Q: The target, a nonstructural protein or one domain of it, ends in a valine. How does the starting antibody Fv meet that residue?

Target: MKFQIYAIRDIHTGFMSPTVDQNDACAMRNFAHAVRNPSSLMNSHTADYQLFQLGTYDVDTGEIVPCVPRLVVAGSSLEV

Starting design: VH: EVQLQQSGPELVQPGASVKISCKTSGYDITKHYIHWVKQSHGKSLEWIGGIFPGIGEISYKQSFKDKATLTVDKSSSTAYMELNSLTSEDSAVYYCATNKFAYWGQGTLVTVSA VL: DILLTQSPAILSVSPGERVSFSCRASQSVGKNLHWFQQRINGSPRLLIEYASTLKSGIPSRFSGSGSGTDFTLTINSVESEDIADYYCQQQYSLPRTFGSGTKLEIK

Modelled complex:
Amino acid sequence: MKFQIYAIRDIHTGFMSPTVDQNDACAMRNFAHAVRNPSSLMNSHTADYQLFQLGTYDVDTGEIVPCVPRLVVAGSSLEV
Amino acid sequence: EVQLQQSGPELVQPGASVKISCKTSGYDITKHYIHWVKQSHGKSLEWIGGIFPGIGEISYKQSFKDKATLTVDKSSSTAYMELNSLTSEDSAVYYCATNKFAYWGQGTLVTVSA
Amino acid sequence: DILLTQSPAILSVSPGERVSFSCRASQSVGKNLHWFQQRINGSPRLLIEYASTLKSGIPSRFSGSGSGTDFTLTINSVESEDIADYYCQQQYSLPRTFGSGTKLEIK
Repeated sequence: MKFQIYAIRDIHTGFMSPTVDQNDACAMRNFAHAVRNPSSLMNSHTADYQLFQLGTYDVDTGEIVPCVPRLVVAGSSLEV
Repeated sequence: EVQLQQSGPELVQPGASVKISCKTSGYDITKHYIHWVKQSHGKSLEWIGGIFPGIGEISYKQSFKDKATLTVDKSSSTAYMELNSLTSEDSAVYYCATNKFAYWGQGTLVTVSA
Repeated sequence: DILLTQSPAILSVSPGERVSFSCRASQSVGKNLHWFQQRINGSPRLLIEYASTLKSGIPSRFSGSGSGTDFTLTINSVESEDIADYYCQQQYSLPRTFGSGTKLEIK
């Protein structure tokens, strides 16, 4: 079973620790939740953050296959 | 090129409902907001609300929560706004727009006859 | 709600003149203030974003300045095609609000 590997990119400092999710919709919801957390620095600087897909992860074999980083959604797009 | 094409003018009776369409092209409707804006004749613009289909979020101005319903058909890249229980105060031009109001539809005139 | 007050309601100028539009916010919006043009029978058109950033494709005669509560849109040499209504809009808080508008007339 293959999951997707995502990371939030801070445009000033680079990619944060990667996570896995099933698809872009799930990853976008989690990203929106993270940047909208009022206790988070991401909340005050939402436009500085971007969600990228970095590859795939096979939960059965542990295989990681990288891809060219793909912008999934910009933090600025989440601003109403 | 981003384009928003709205449905044509509506003449409706008080108490009726109307559903306005906004077909988008060159714009991924699932990864951005689509906004709706009211302009009464000769007056300023009033934000109604916005919808982000990819994360399932809808935001309304409080005064429009019981008046307007925002939906999207992802397969046709078309956003909709339904206005219910129409009165003469709802007579206006209604626009759809992209994130941060960067691109606008041509407007849809709604006239509620007395 | 953040009230945006534009003054004057009508500006009447001759071609080639410099004109400035005023927008005042009821509370600070930082630089989250944007300017739109609406010609007669037309849709709004984004001119300036974030107080001073000229949108791609907009003529360089347009400029914006200000932060906090006081903002200015300037046309440094008015042309006949600039006859329109001009609106400011704040993106700082919900609900999003637009200013009352200023009509530009050419003598």

A: That valine, V80, sits against heavy-chain Y33, H35 and W47 and light-chain L94. The site also includes a helix spanning A25 to R36. Numbering runs sequentially along each chain. All structures and binding effects here, however plausible, are computed rather than measured.

Q: What does heavy-chain F52Y/E57S do?

A: F52 packs against target L78, and E57 forms a salt bridge with target R36. Predicted affinity is far lower, with no reliable pose. Losing the charge pair or burying a hydroxyl could be responsible.

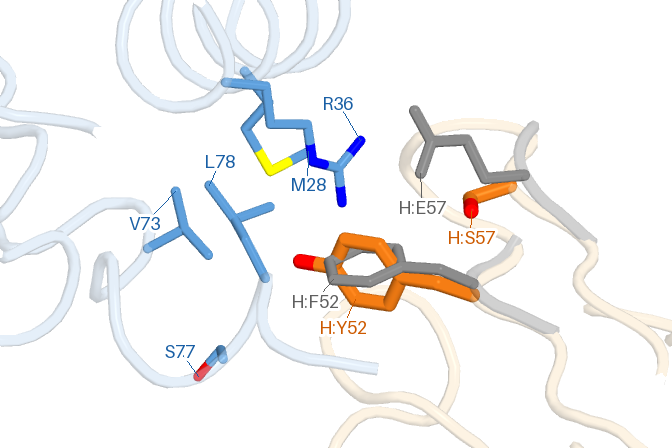
Heavy-chain F52Y/E57S overlaid on the earlier pose near target R36 and L78, with old side chains gray, new ones orange and target residues blue. The close-ups each come from a single predicted structure, whose polar contacts are dashed; some don't hold up in repeat predictions, and the text doesn't count them.

Q: And heavy-chain I55F with light-chain Q91R?

A: I55 rests on target M28 and R29; Q91 hydrogen-bonds to target V80's backbone. Predicted affinity is higher, making this the running best. F55 also reaches A25 and A32, while R91 only grazes E79. Wider helix coverage may help, though neither mutation is isolated.

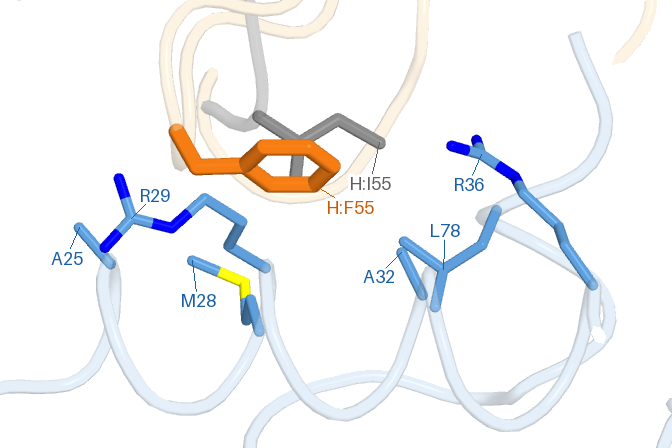
Heavy-chain I55F beside target A25, M28, R29 and A32.

Q: Heavy-chain G54S?

A: G54 brushes target A25 and M28. The variant has lower predicted affinity. Serine packs against M28, so the contacts don't explain it; perhaps the loop needs glycine's flexibility.

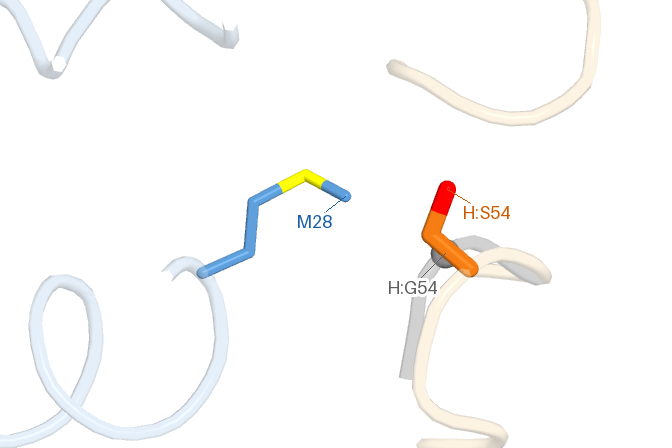
Heavy-chain G54S beside target M28.

Q: What about light-chain L94V?

A: L94 lies against target V80. Predicted affinity is essentially unchanged, so leucine stays. Valine keeps the contact, suggesting a smaller hydrophobic group suffices.

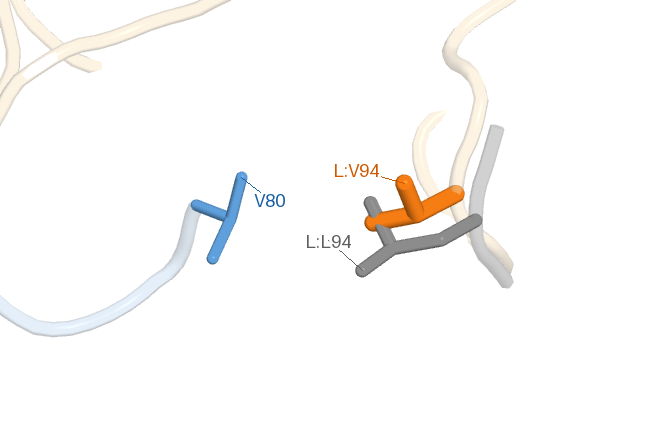
Light-chain L94V beside target V80.

Q: How does heavy-chain K31S/Y33W fare?

A: K31 hydrogen-bonds to target V72's backbone but sits near the like-charged R70. Y33 hydrogen-bonds to target R36 and covers L78, E79 and V80. Predicted affinity is higher, and both mutations join the running best. S31 packs on V73, while W33 still covers the tail and hydrogen-bonds to L78's backbone. That bond, relief of charge repulsion, or both may contribute.

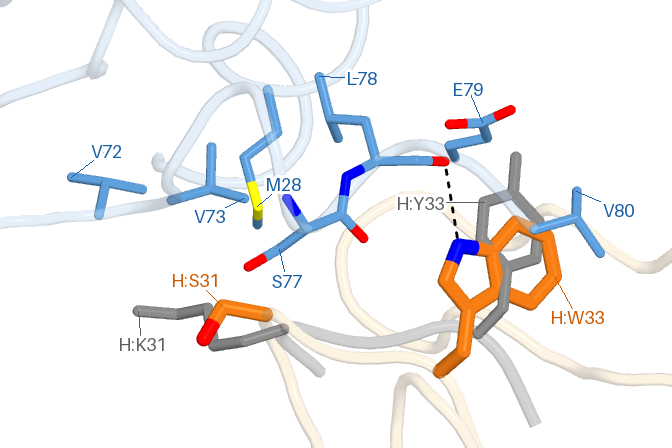
Heavy-chain K31S/Y33W with target V72, V73 and L78 to V80.

Q: Light-chain L94Y?

A: This again replaces the leucine against target V80, and predicted affinity is lower. Tyrosine still touches V80, but may be too bulky or polar here.

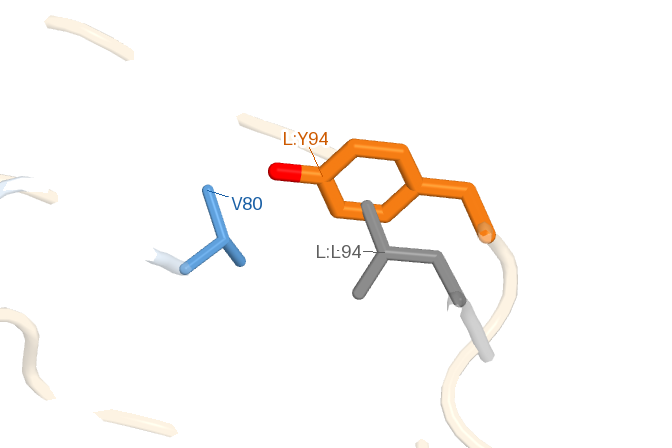
Light-chain L94Y beside target V80.

Q: What happens with heavy-chain F55L?

A: F55 spans target A25, M28, R29, A32 and L78. With leucine, predicted affinity is higher, giving a new running best. L55 keeps only M28, R29 and A32, so any advantage presumably lies in fit rather than coverage.

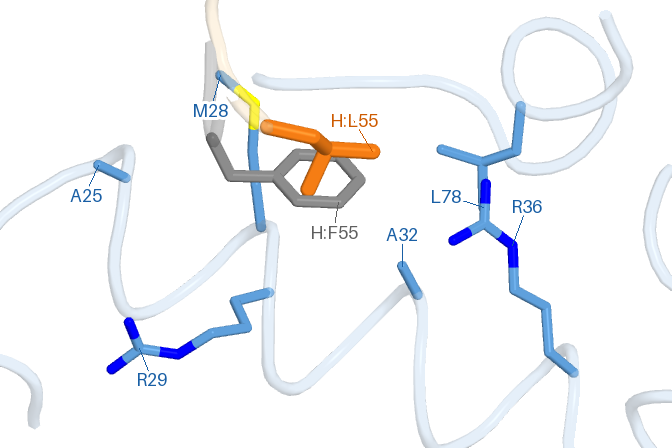
Heavy-chain F55L against target M28, R29 and A32.

Q: Heavy-chain W33I?

A: W33 hydrogen-bonds to target L78's backbone and lies against E79 and V80. Predicted affinity is far lower, and no dependable pose emerges. Isoleucine lacks the broad ring and hydrogen-bond donor that probably secure the tail.

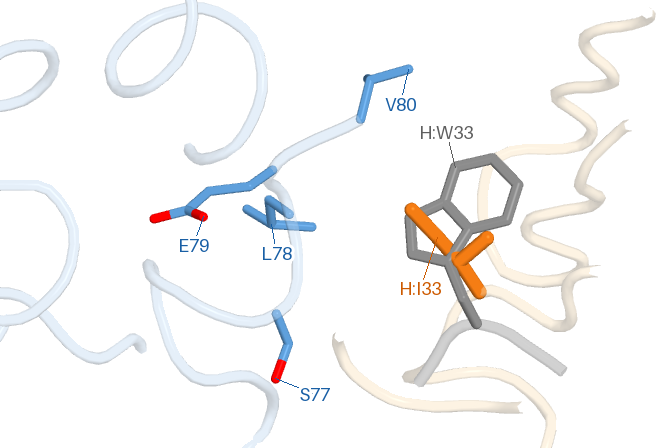
Heavy-chain W33I near target S77 to V80.

Q: And heavy-chain W33Y?

A: This swaps the same tail-contacting tryptophan for the original tyrosine. Predicted affinity is lower. Y33 covers target L78 to V80, and light-chain R91 gains a salt bridge with E79, but the bond to L78's backbone disappears. That points to a role for tryptophan's ring NH.

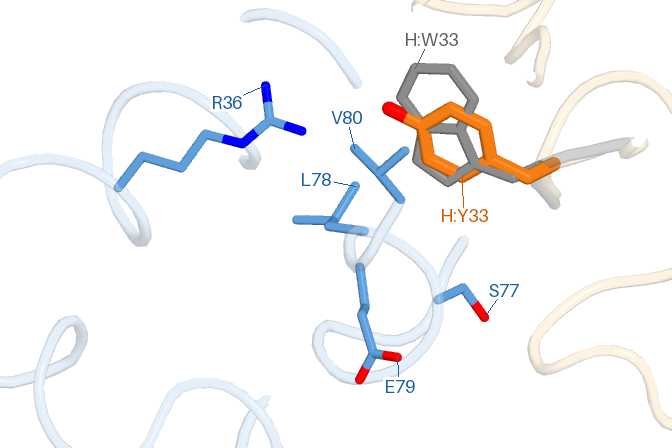
Heavy-chain W33Y with target R36 and S77 to V80.

Q: What of heavy-chain S31T/S59R?

A: In the running best, S31 hydrogen-bonds to target V72's backbone and touches V73; S59 skims V80. The pair has lower predicted affinity. T31 keeps V73 but loses the bond. R59 packs on V80 while heavy-chain W47 loses that contact, possibly through crowding. Either mutation could be responsible.

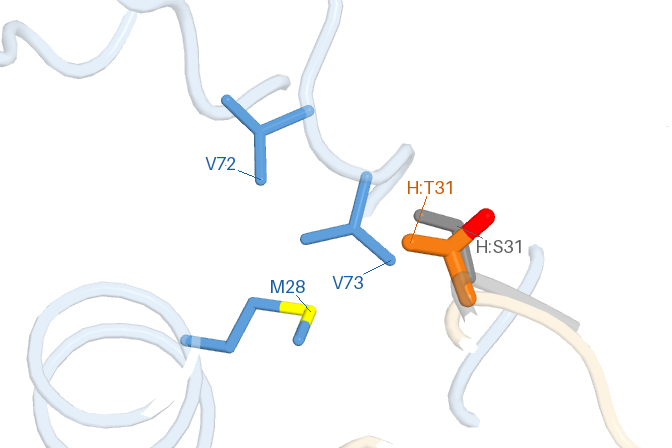
Heavy-chain S31T near target V72 and V73.

Q: Heavy-chain F52L?

A: F52 presses on target L78. Without it, predicted affinity is far lower. Leucine hardly reaches L78, and a new bond from heavy-chain W33 to E79's backbone apparently cannot replace the ring's packing.

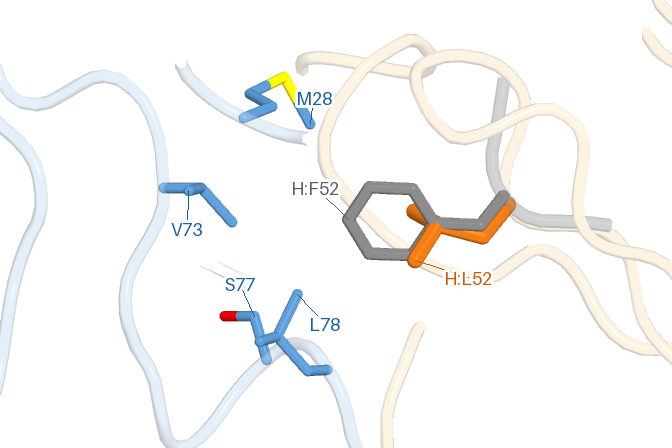
Heavy-chain F52L near target M28 and L78.

Q: Does light-chain Y50L change anything?

A: Y50 makes only glancing contact with target E79. Predicted affinity is about the same, and tyrosine stays. Leucine has no lasting target contact, suggesting a peripheral position.

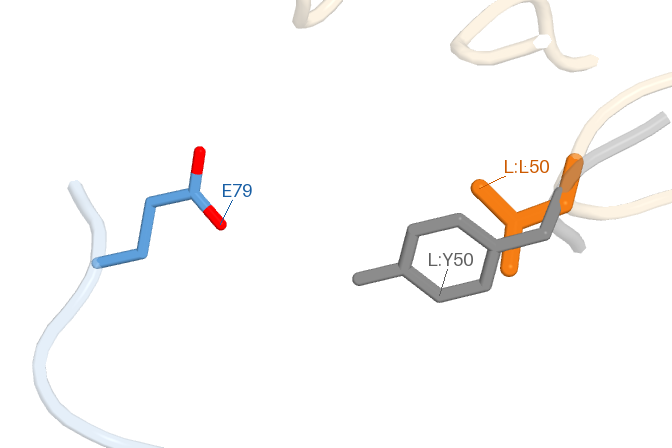
Light-chain Y50L near target E79.

Q: Heavy-chain I29F?

A: I29 has no steady contact with the target. Predicted affinity is higher, and the variant becomes the running best. F29 has none either, so contacts offer no explanation. It may support the loop carrying heavy-chain S31 and W33.

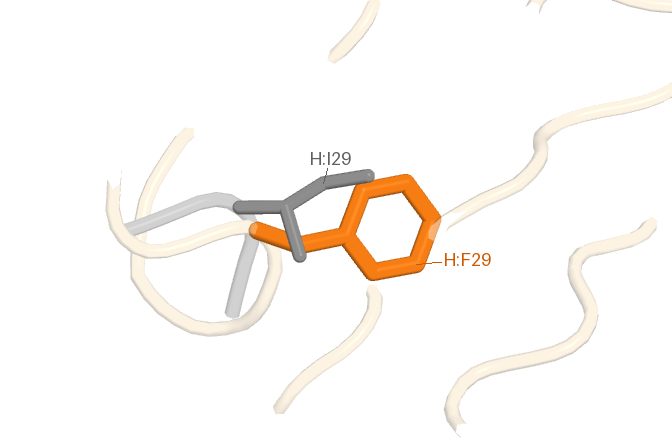
Heavy-chain I29F, with no target residue close enough to draw.

Q: What does heavy-chain L55F do in this background?

A: L55 sits on target M28, R29 and A32. Predicted affinity is roughly level, so leucine remains. F55 adds A25, while heavy-chain S31 loses its bond to V72. Leucine's earlier advantage may therefore be small or depend on context.

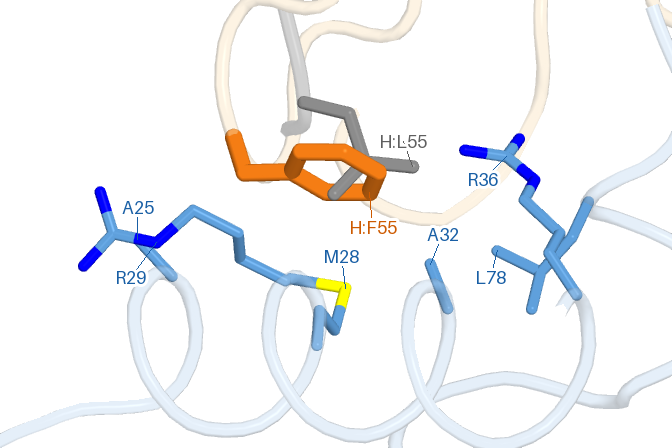
Heavy-chain L55F against target A25, M28, R29 and A32.

Q: Light-chain L94M/R96K?

A: L94 touches target V80, while R96 forms a salt bridge with E79 and hydrogen-bonds to V80's backbone. Predicted affinity comes out lower. Both new residues touch V80 and K96 keeps the hydrogen bond, but the salt bridge goes. Arginine's branched tip may serve both partners better, though methionine could share responsibility.

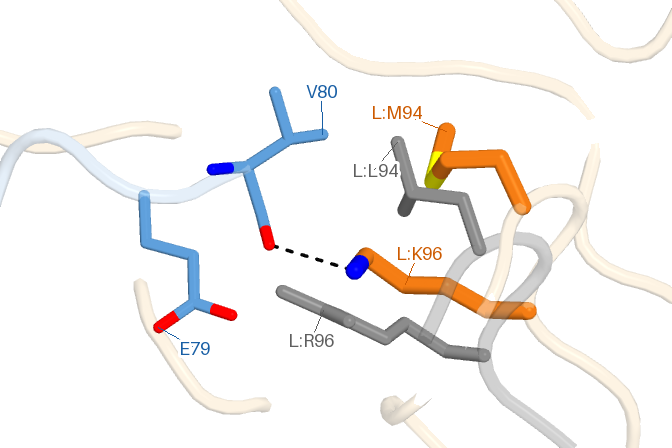
Light-chain L94M/R96K with target E79 and V80.

Q: And heavy-chain L55I/K100N?

A: L55 covers target M28, R29 and A32, and K100 packs against and hydrogen-bonds to S76. For this pair, predicted affinity is lower. I55 misses A32, N100 loses steady target contact, and heavy-chain S31 loses its bond to V72. Shorter reach at either mutated position could account for it.

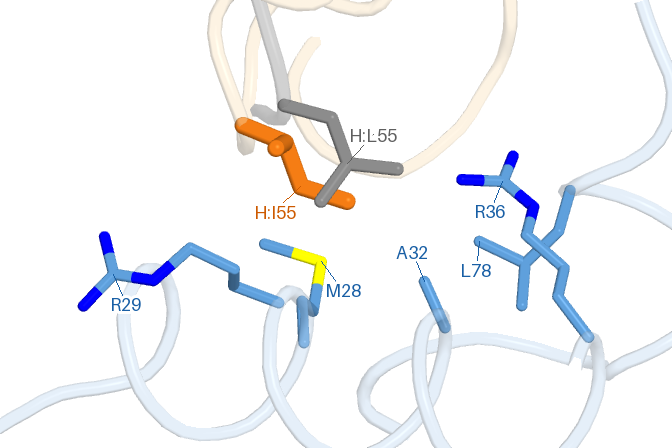
Heavy-chain L55I near target M28, R29 and A32.

Q: Which design is best overall?

A: The one carrying heavy-chain I29F/K31S/Y33W/I55L and light-chain Q91R. Its predicted affinity is far higher than the start's, and its interface is modelled with confidence.

Final design: VH: EVQLQQSGPELVQPGASVKISCKTSGYDFTSHWIHWVKQSHGKSLEWIGGIFPGLGEISYKQSFKDKATLTVDKSSSTAYMELNSLTSEDSAVYYCATNKFAYWGQGTLVTVSA VL: DILLTQSPAILSVSPGERVSFSCRASQSVGKNLHWFQQRINGSPRLLIEYASTLKSGIPSRFSGSGSGTDFTLTINSVESEDIADYYCQQRYSLPRTFGSGTKLEIK

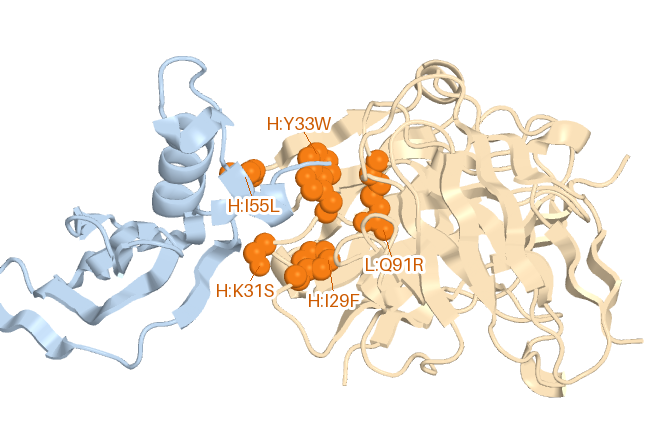
The final complex, target pale blue and binder pale orange, with side chains that differ from the start as orange spheres.

Q: What does this target want from a binder?

A: The predictions favor a close grip on its tail, L78 to V80. Heavy-chain W33 supplies a broad ring and a backbone hydrogen bond, and heavy-chain F52 supplies aromatic packing on L78. V80 is surrounded by heavy-chain H35, W47 and S59 and a modest hydrophobic residue, leucine or valine, at light-chain 94.

Along the target helix, they favor leucine or phenylalanine at heavy-chain 55 and glycine at 54. Heavy-chain F29 is preferred despite no steady target contact.

The favored polar contacts pair heavy-chain S31 with target V72, heavy-chain E57 with R36, heavy-chain K100 with S76, and light-chain R96 with E79 and V80. Their individual worth is less certain, since each changes only alongside another mutation.

The predictions argue against tyrosine at light-chain 94, possibly against positive charge near target R70, and most strongly against replacing the rings at heavy-chain 33 or 52 with smaller aliphatic side chains.